# Changes to a minibinder for peptide deformylase

The target is bacterial peptide deformylase.

Target sequence: MSLLEIARLGNPILRQHARPVDLEKLKGQPDAELQEFIDDLIETMHHEGGVGIAAPQVGESVQIVIAEYLGNERYPDQDDIPLTVLVNPVITRLGGNPQSFWEGCLSLNDLRGLVTRPDEVTVEAFDRFGEPMTIEAKGFYAIVLQHEIDHLQGKVFLDRMTDLTKLSYGKEFETYWLEADKQPAEI

Starting binder sequence: QEPLKQILVVFPLKENGTFIIQFFDGEQVWAEDEDEIVEEAEEKLGQTVRIEKKENYYSIVEA

The predicted pose of the binder on its target:
Amino acid sequence: MSLLEIARLGNPILRQHARPVDLEKLKGQPDAELQEFIDDLIETMHHEGGVGIAAPQVGESVQIVIAEYLGNERYPDQDDIPLTVLVNPVITRLGGNPQSFWEGCLSLNDLRGLVTRPDEVTVEAFDRFGEPMTIEAKGFYAIVLQHEIDHLQGKVFLDRMTDLTKLSYGKEFETYWLEADKQPAEI
Amino acid sequence: QEPLKQILVVFPLKENGTFIIQFFDGEQVWAEDEDEIVEEAEEKLGQTVRIEKKENYYSIVEA
Repeated sequence: MSLLEIARLGNPILRQHARPVDLEKLKGQPDAELQEFIDDLIETMHHEGGVGIAAPQVGESVQIVIAEYLGNERYPDQDDIPLTVLVNPVITRLGGNPQSFWEGCLSLNDLRGLVTRPDEVTVEAFDRFGEPMTIEAKGFYAIVLQHEIDHLQGKVFLDRMTDLTKLSYGKEFETYWLEADKQPAEI
Repeated sequence: QEPLKQILVVFPLKENGTFIIQFFDGEQVWAEDEDEIVEEAEEKLGQTVRIEKKENYYSIVEA
């Protein structure tokens, strides 16, 4: 098992449209290297303390995203996100209410920004074995999925901000904004 | 299925009625009212659309 290097803002790969995964590599006898990559991606997310990660963030321009959040007493107001591996995801519906979250990103280390997103999504995708799946996500789950799927379209959370005076470093965020926002540090 | 691949949602951003239209290709544009929402969507898609008003946002569908 290997920890993968995080691509940082400025790396051109973060601005590419990721390529679809060939589903035949997932079905039947799944490609062992691809499954190992997915495991390494999950482990890298855990090591970095993230609640999501996309393959472009580790230098692989393919359509794979991971999300997981097992809440703790520090952030009790956020719903849990089950370990979710999405291959070739497509958002087919956005809805609900606009919600604002102070987002962070493993590729934009130490930055936080206030981003407003719809808080309901429907995502159609495949799991890591090529089986189709549909996710109806709400709240924090919806925010995380949108954040990660944006990476597959070459977007980062800075692209979704409408007020750049709400961009902050981590220490300043904790000092001046944290009490107004109780979300996890990294998405 | 639904072939509206380029428009996801329009929702208010500010109390003054300014809206953001989010397209599937990741582009966002601003609109000041419902007429502009339709105009921007029709320009992007090259076809006639209508809006379906939901509780807190608009959906864009084929006419």

All structures and outcomes here come from prediction, not from measurement.

## F to Y at position 11, Q to T at position 22

Q: What do two new hydroxyl groups on the binder's strands do?

A: They are predicted to weaken binding, so the starting design stays the parent. Neither design has a reliable placement on the target, so contacts cannot explain the difference.

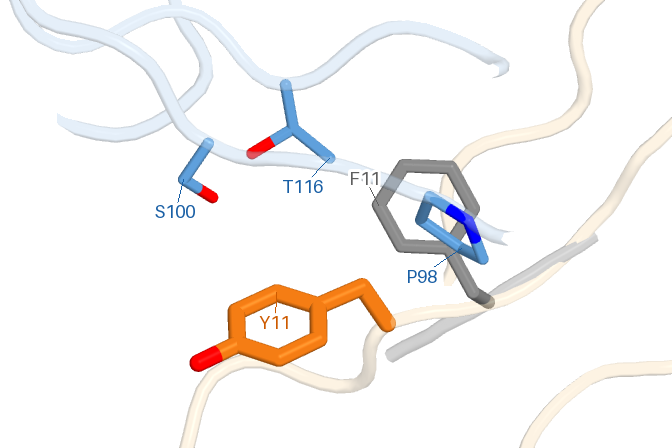
F to Y at position 11 near target P98, S100 and T116, with the parent overlaid on the candidate's pose (old side chain gray, new orange, target blue). Here and below, any dashes link polar atoms that lie close in one sampled model; the discussion ignores those that don't recur across predictions.

## V to F at position 9, Q to E at position 28

Q: How does a candidate fare with a ring on the first strand and an acid on the third?

A: Binding is predicted to weaken, and both changes are dropped. Again neither design docks convincingly, leaving the cause unknown.

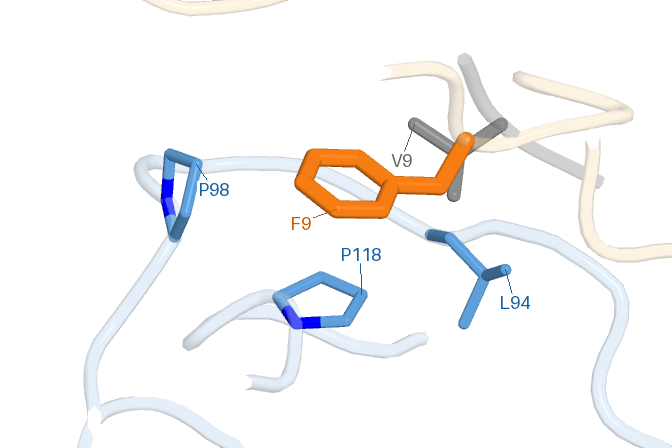
V to F at position 9, with target L94, P98 and P118.

## L to D at position 13, V to I at position 29

Q: What if a leucine becomes aspartate and a valine becomes isoleucine?

A: This is predicted to strengthen binding greatly, and the candidate becomes the parent. The binder now has a well-defined placement, with its D13 lying against target T116 and hydrogen bonding to target T162. Binder I29 makes no consistent contact. A short polar side chain plausibly suits these threonines better than leucine, though neither change is tested alone.

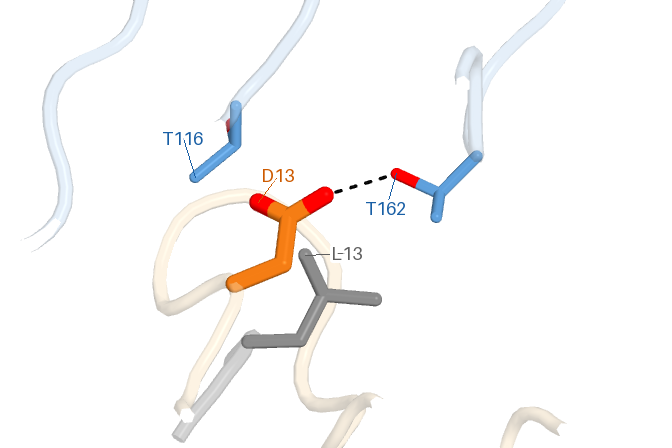
L to D at position 13, with target T116 and T162.

## E to D at position 27, A to I at position 31

Q: What comes of a shorter acid and a larger hydrophobic residue on the third strand?

A: The pair is predicted to strengthen binding and is carried forward. Binder D27 keeps the salt bridge E27 makes with target K155, while position 31 has no lasting contact before or after. Elsewhere, binder L8 gains packing against target I91, binder W30 meets target R160, and binder F24 adds a backbone hydrogen bond to target Q153. Either change may help the binder settle into place.

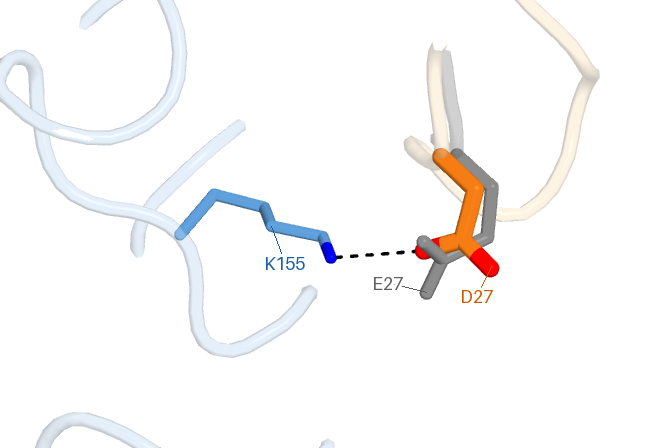
E to D at position 27, with target K155.

## L to R at position 8, F to L at position 24

Q: What happens with arginine on the first strand and leucine in a loop?

A: Much weaker binding is predicted, so the parent stays. Binder L8 rests against target I91, R93 and L94, whereas R8 keeps only L94. Binder L24 retains the backbone bond to target Q153 but loses the phenylalanine's packing on target T92. Binder W30 also loses target R160 and M161. Arginine may be ill suited to a partly hydrophobic patch that already carries a positive charge.

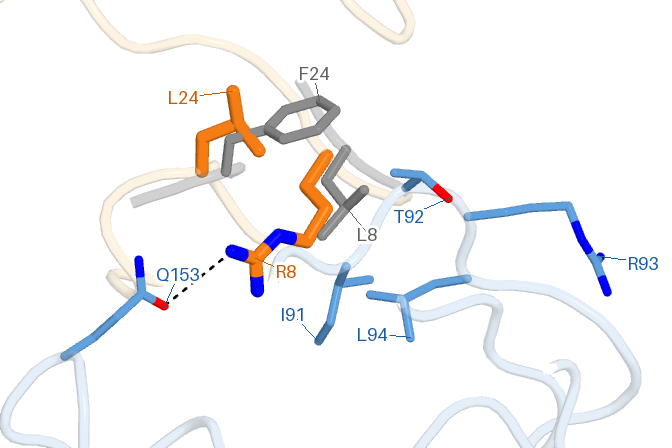
L to R at position 8 and F to L at position 24, with target I91, T92, R93, L94 and Q153.

## L to R at position 8, F to D at position 11

Q: What if that arginine comes with aspartate in place of binder F11?

A: The combination is predicted to weaken binding sharply and is not kept. The candidate has no dependable placement. In the parent, F11 covers target P98, T116, R117 and P118, so charging both it and L8 probably removes two hydrophobic anchors.

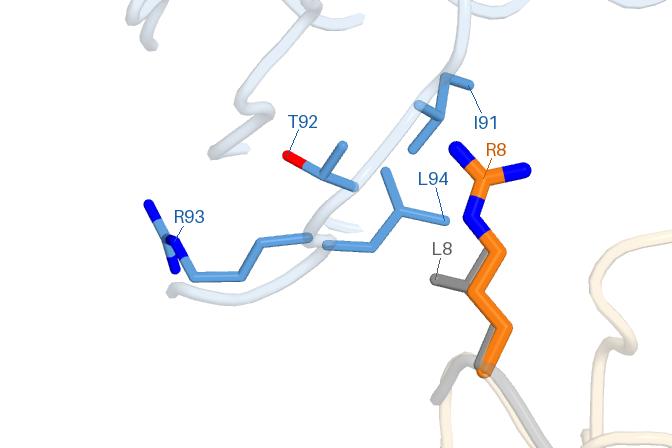
L to R at position 8, overlaid on the parent's pose, with target I91, T92, R93 and L94.

## E to L at position 15, W to Q at position 30

Q: How do a loop leucine and a strand glutamine compare with the parent?

A: They are predicted to weaken binding greatly and are discarded. Docking becomes uncertain. The parent's E15 has no regular partner, but its W30 lies against target R160, M161 and T162. Losing that broad ring is the likelier cause, although the changes are not separated.

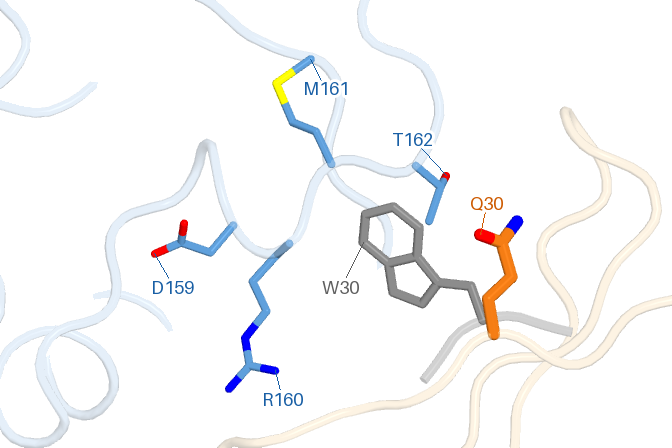
W to Q at position 30, with target D159, R160, M161 and T162.

## Q to V at position 22, D to T at position 25

Q: What is the effect of two beta-branched side chains?

A: Predicted binding weakens markedly, and the parent stands. Its Q22 only grazes target L94 and R160, and its D25 brushes target H17 and Q153, yet the candidate has no reliable placement. Such light contacts do not explain so large a loss.

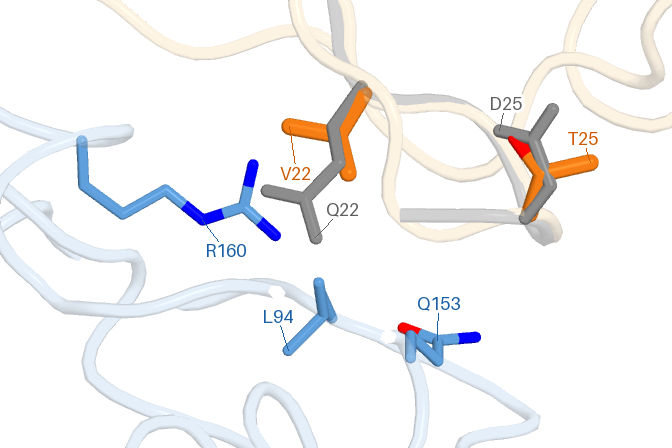
Q to V at position 22 and D to T at position 25, overlaid on the parent's pose, with target L94, Q153 and R160.

## D to R at position 13, Q to M at position 22

Q: What do arginine and methionine do at these strand positions?

A: Together they are predicted to weaken binding severely, and neither is kept. The parent's D13 hydrogen bonds to target T116 and T162, while the candidate finds no clear position. Arginine's length and opposite charge may spoil that fit, and replacing binder Q22 may also contribute.

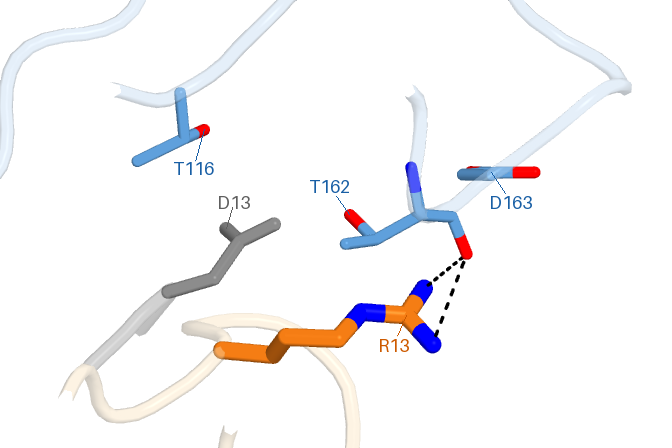
D to R at position 13, with target T116, T162 and D163.

## F to Y at position 11, D to E at position 13

Q: How does the binder respond to one extra hydroxyl and one extra methylene?

A: It is predicted to bind far more weakly, so the parent remains. The candidate cannot be placed with confidence. Tyrosine's hydroxyl may fit poorly near target P98 and P118, or glutamate may overreach the threonines that binder D13 bonds to.

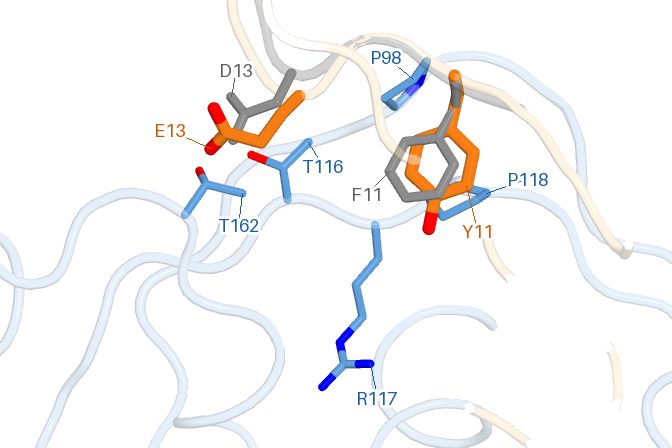
F to Y at position 11 and D to E at position 13, overlaid on the parent's pose, with target P98, T116, R117, P118 and T162.

## F to A at position 11, D to E at position 25

Q: What follows from removing a ring and lengthening a loop acid?

A: This is predicted to weaken binding greatly and is set aside. No convincing complex forms. Alanine probably cannot span target P98 and P118 as binder F11 does, though the change at the lightly engaged position 25 could matter too.

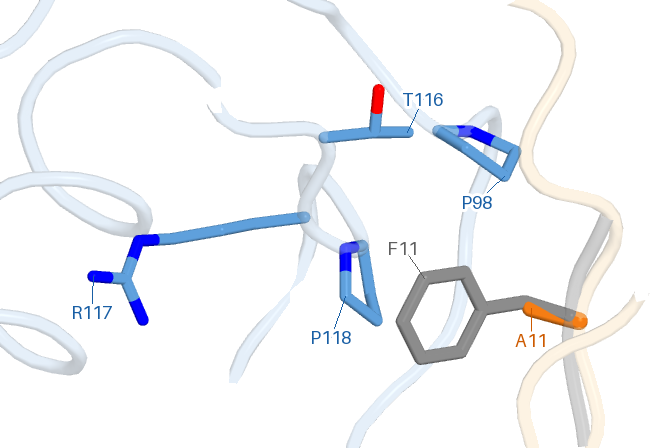
F to A at position 11, overlaid on the parent's pose, with target P98, T116, R117 and P118.

## T to I at position 18, E to R at position 40

Q: What about isoleucine on the second strand and a charge reversal in the helix?

A: These changes are predicted to strengthen binding, making this candidate the parent. Binder T18 only skims target T162, whereas I18 packs against it, perhaps by offering more nonpolar surface to the threonine's methyl group. Binder W30 loses its contact with target R160. Position 40 has no stable target contact in either form, but an indirect contribution remains possible.

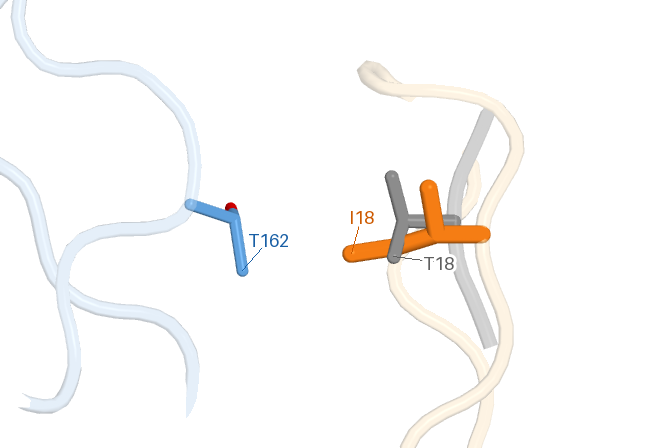
T to I at position 18, with target T162.

## Q to F at position 22, Q to E at position 47

Q: What if two strand glutamines become phenylalanine and glutamate?

A: A large weakening of binding is predicted, and the parent is retained. The candidate's placement is uncertain. Since binder Q47 has no consistent target contact, suspicion falls on the ring replacing Q22 near target L94 and R160, but the contacts do not settle it.

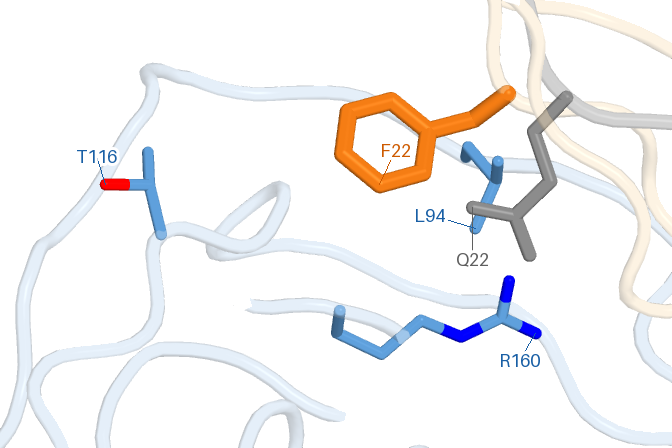
Q to F at position 22, with target L94, T116 and R160.

## P to Y at position 12, Q to Y at position 22

Q: How do tyrosines on the first and second strands fare?

A: They are predicted to weaken binding greatly and are dropped. Binder Y22 packs against target L94 and P118, more contact than Q22 makes, and binder N16 gains packing on target T162. However, binder Y12 hardly meets target P98, against which P12 sits closely. Losing proline's fit or backbone rigidity may outweigh the gains, or the added contacts may not be favorable.

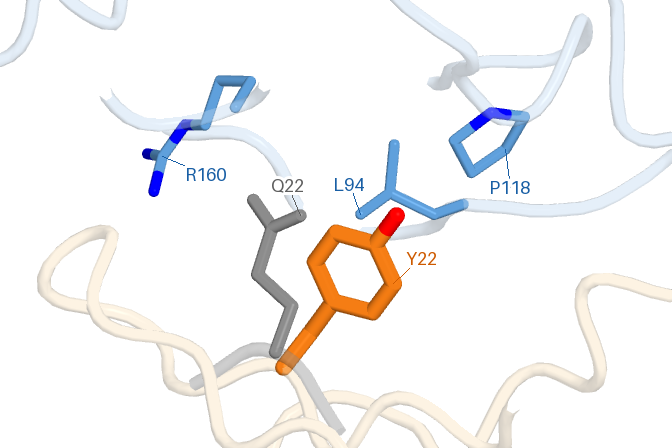
Q to Y at position 22, with target L94, P118 and R160.

## D to H at position 13, D to E at position 27

Q: What happens when two aspartates become histidine and glutamate?

A: Binding is predicted to weaken steeply, leaving the parent in place. The candidate has no trustworthy placement. Binder E27 pairs with target K155 in an earlier parent, just as D27 does, so histidine disturbing the fit at target T116 and T162 seems the likelier cause.

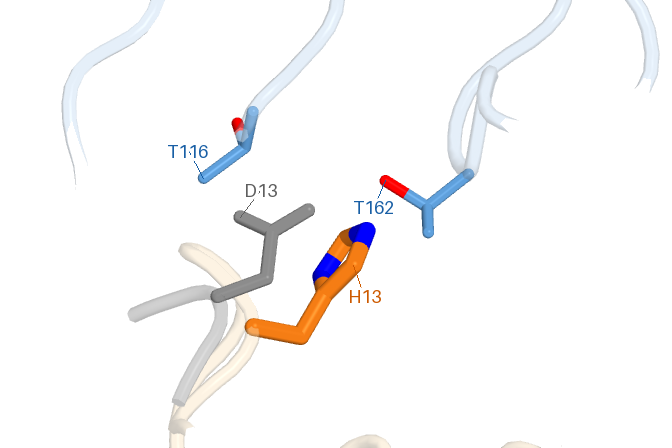
D to H at position 13, overlaid on the parent's pose, with target T116 and T162.

## V to K at position 9, G to D at position 26

Q: What do charges do in place of valine and glycine?

A: They are predicted to weaken binding sharply and are not carried forward. Docking becomes unreliable. In the parent, V9 packs against target L94, and the backbone of G26 hydrogen bonds to target R160. Lysine may spoil the hydrophobic contact, while a side chain at position 26 may crowd the backbone bond.

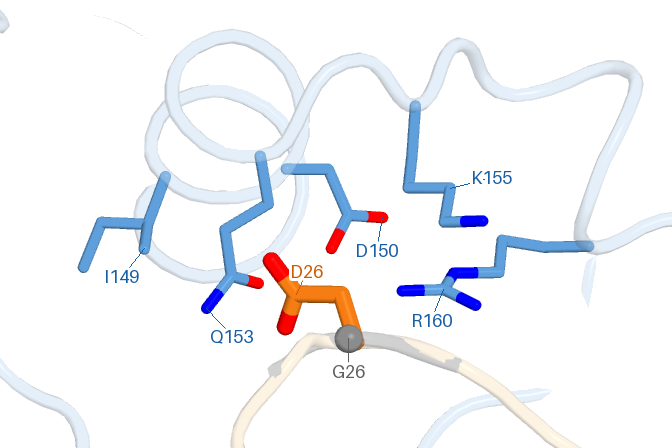
G to D at position 26, overlaid on the parent's pose, with target I149, D150, Q153, K155 and R160.

## Q to Y at position 22, G to Y at position 26

Q: What if tyrosine replaces both binder Q22 and G26?

A: Far weaker binding is predicted, and the parent stays. This candidate has no clear placement, although the earlier one carrying Y22 does. That suggests a ring at position 26 obstructs the backbone's approach to target R160.

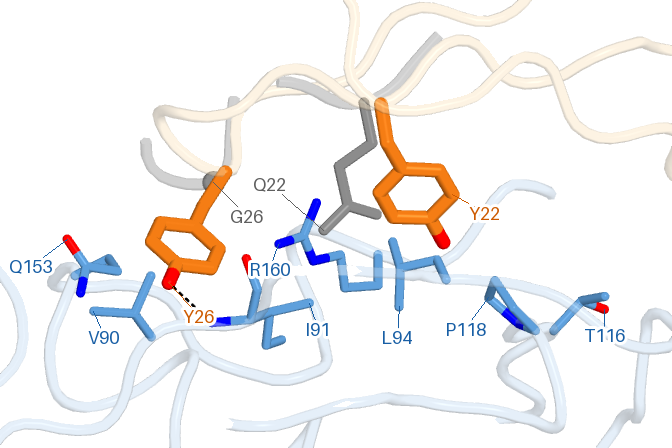
Q to Y at position 22 and G to Y at position 26, with target residues including L94, P118, Q153 and R160.

## L to V at position 8, Q to T at position 28

Q: What is the result of shortening two strand side chains?

A: Shortening them is predicted to weaken binding greatly, so neither change is kept. The modelled complex becomes uncertain. Valine may fall short of target I91, R93 and L94, which binder L8 reaches, and threonine may miss the packing of binder Q28 against target R160.

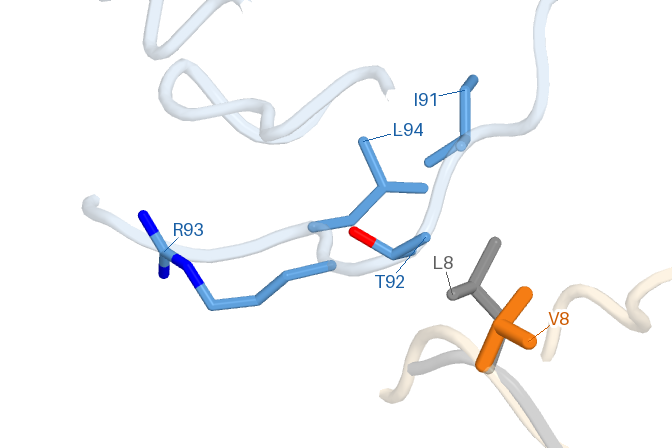
L to V at position 8, overlaid on the parent's pose, with target I91, T92, R93 and L94.

## The best design and what the predictions favor

The best design is the candidate that adds T to I at position 18 and E to R at position 40. It also carries D13, D27, I29 and I31, and is predicted to bind far more strongly than the start.

Final binder sequence: QEPLKQILVVFPDKENGIFIIQFFDGDQIWIEDEDEIVERAEEKLGQTVRIEKKENYYSIVEA

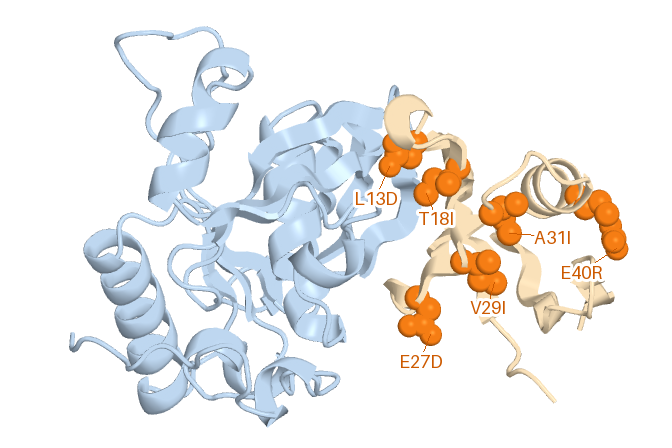
The final complex, with the target pale blue, the binder pale orange and side chains that differ from the start as orange spheres.

The predictions favor a hydrophobic stretch on the binder's first strand: L8 against target I91, R93 and L94, V9 against target L94, F11 against target P98 and P118, and P12 against target P98. Around target T162, they favor hydrogen bonds from the binder's short acid D13 and its N16, with nonpolar packing from its I18 and W30. That tryptophan also covers target M161.

Further along, binder F24 and G26 make backbone hydrogen bonds to target Q153 and R160, respectively. An acid at binder position 27 pairs with target K155, and binder Q28 lies against target R160.

Because changes come in pairs, single-position lessons are inferences. The predictions argue against charging binder positions 8, 9 or 11, shrinking 8, 11, 28 or 30, enlarging D13 or G26, and replacing P12. They also favor keeping Q22: despite its light contacts, every candidate that replaces it is predicted to bind more weakly.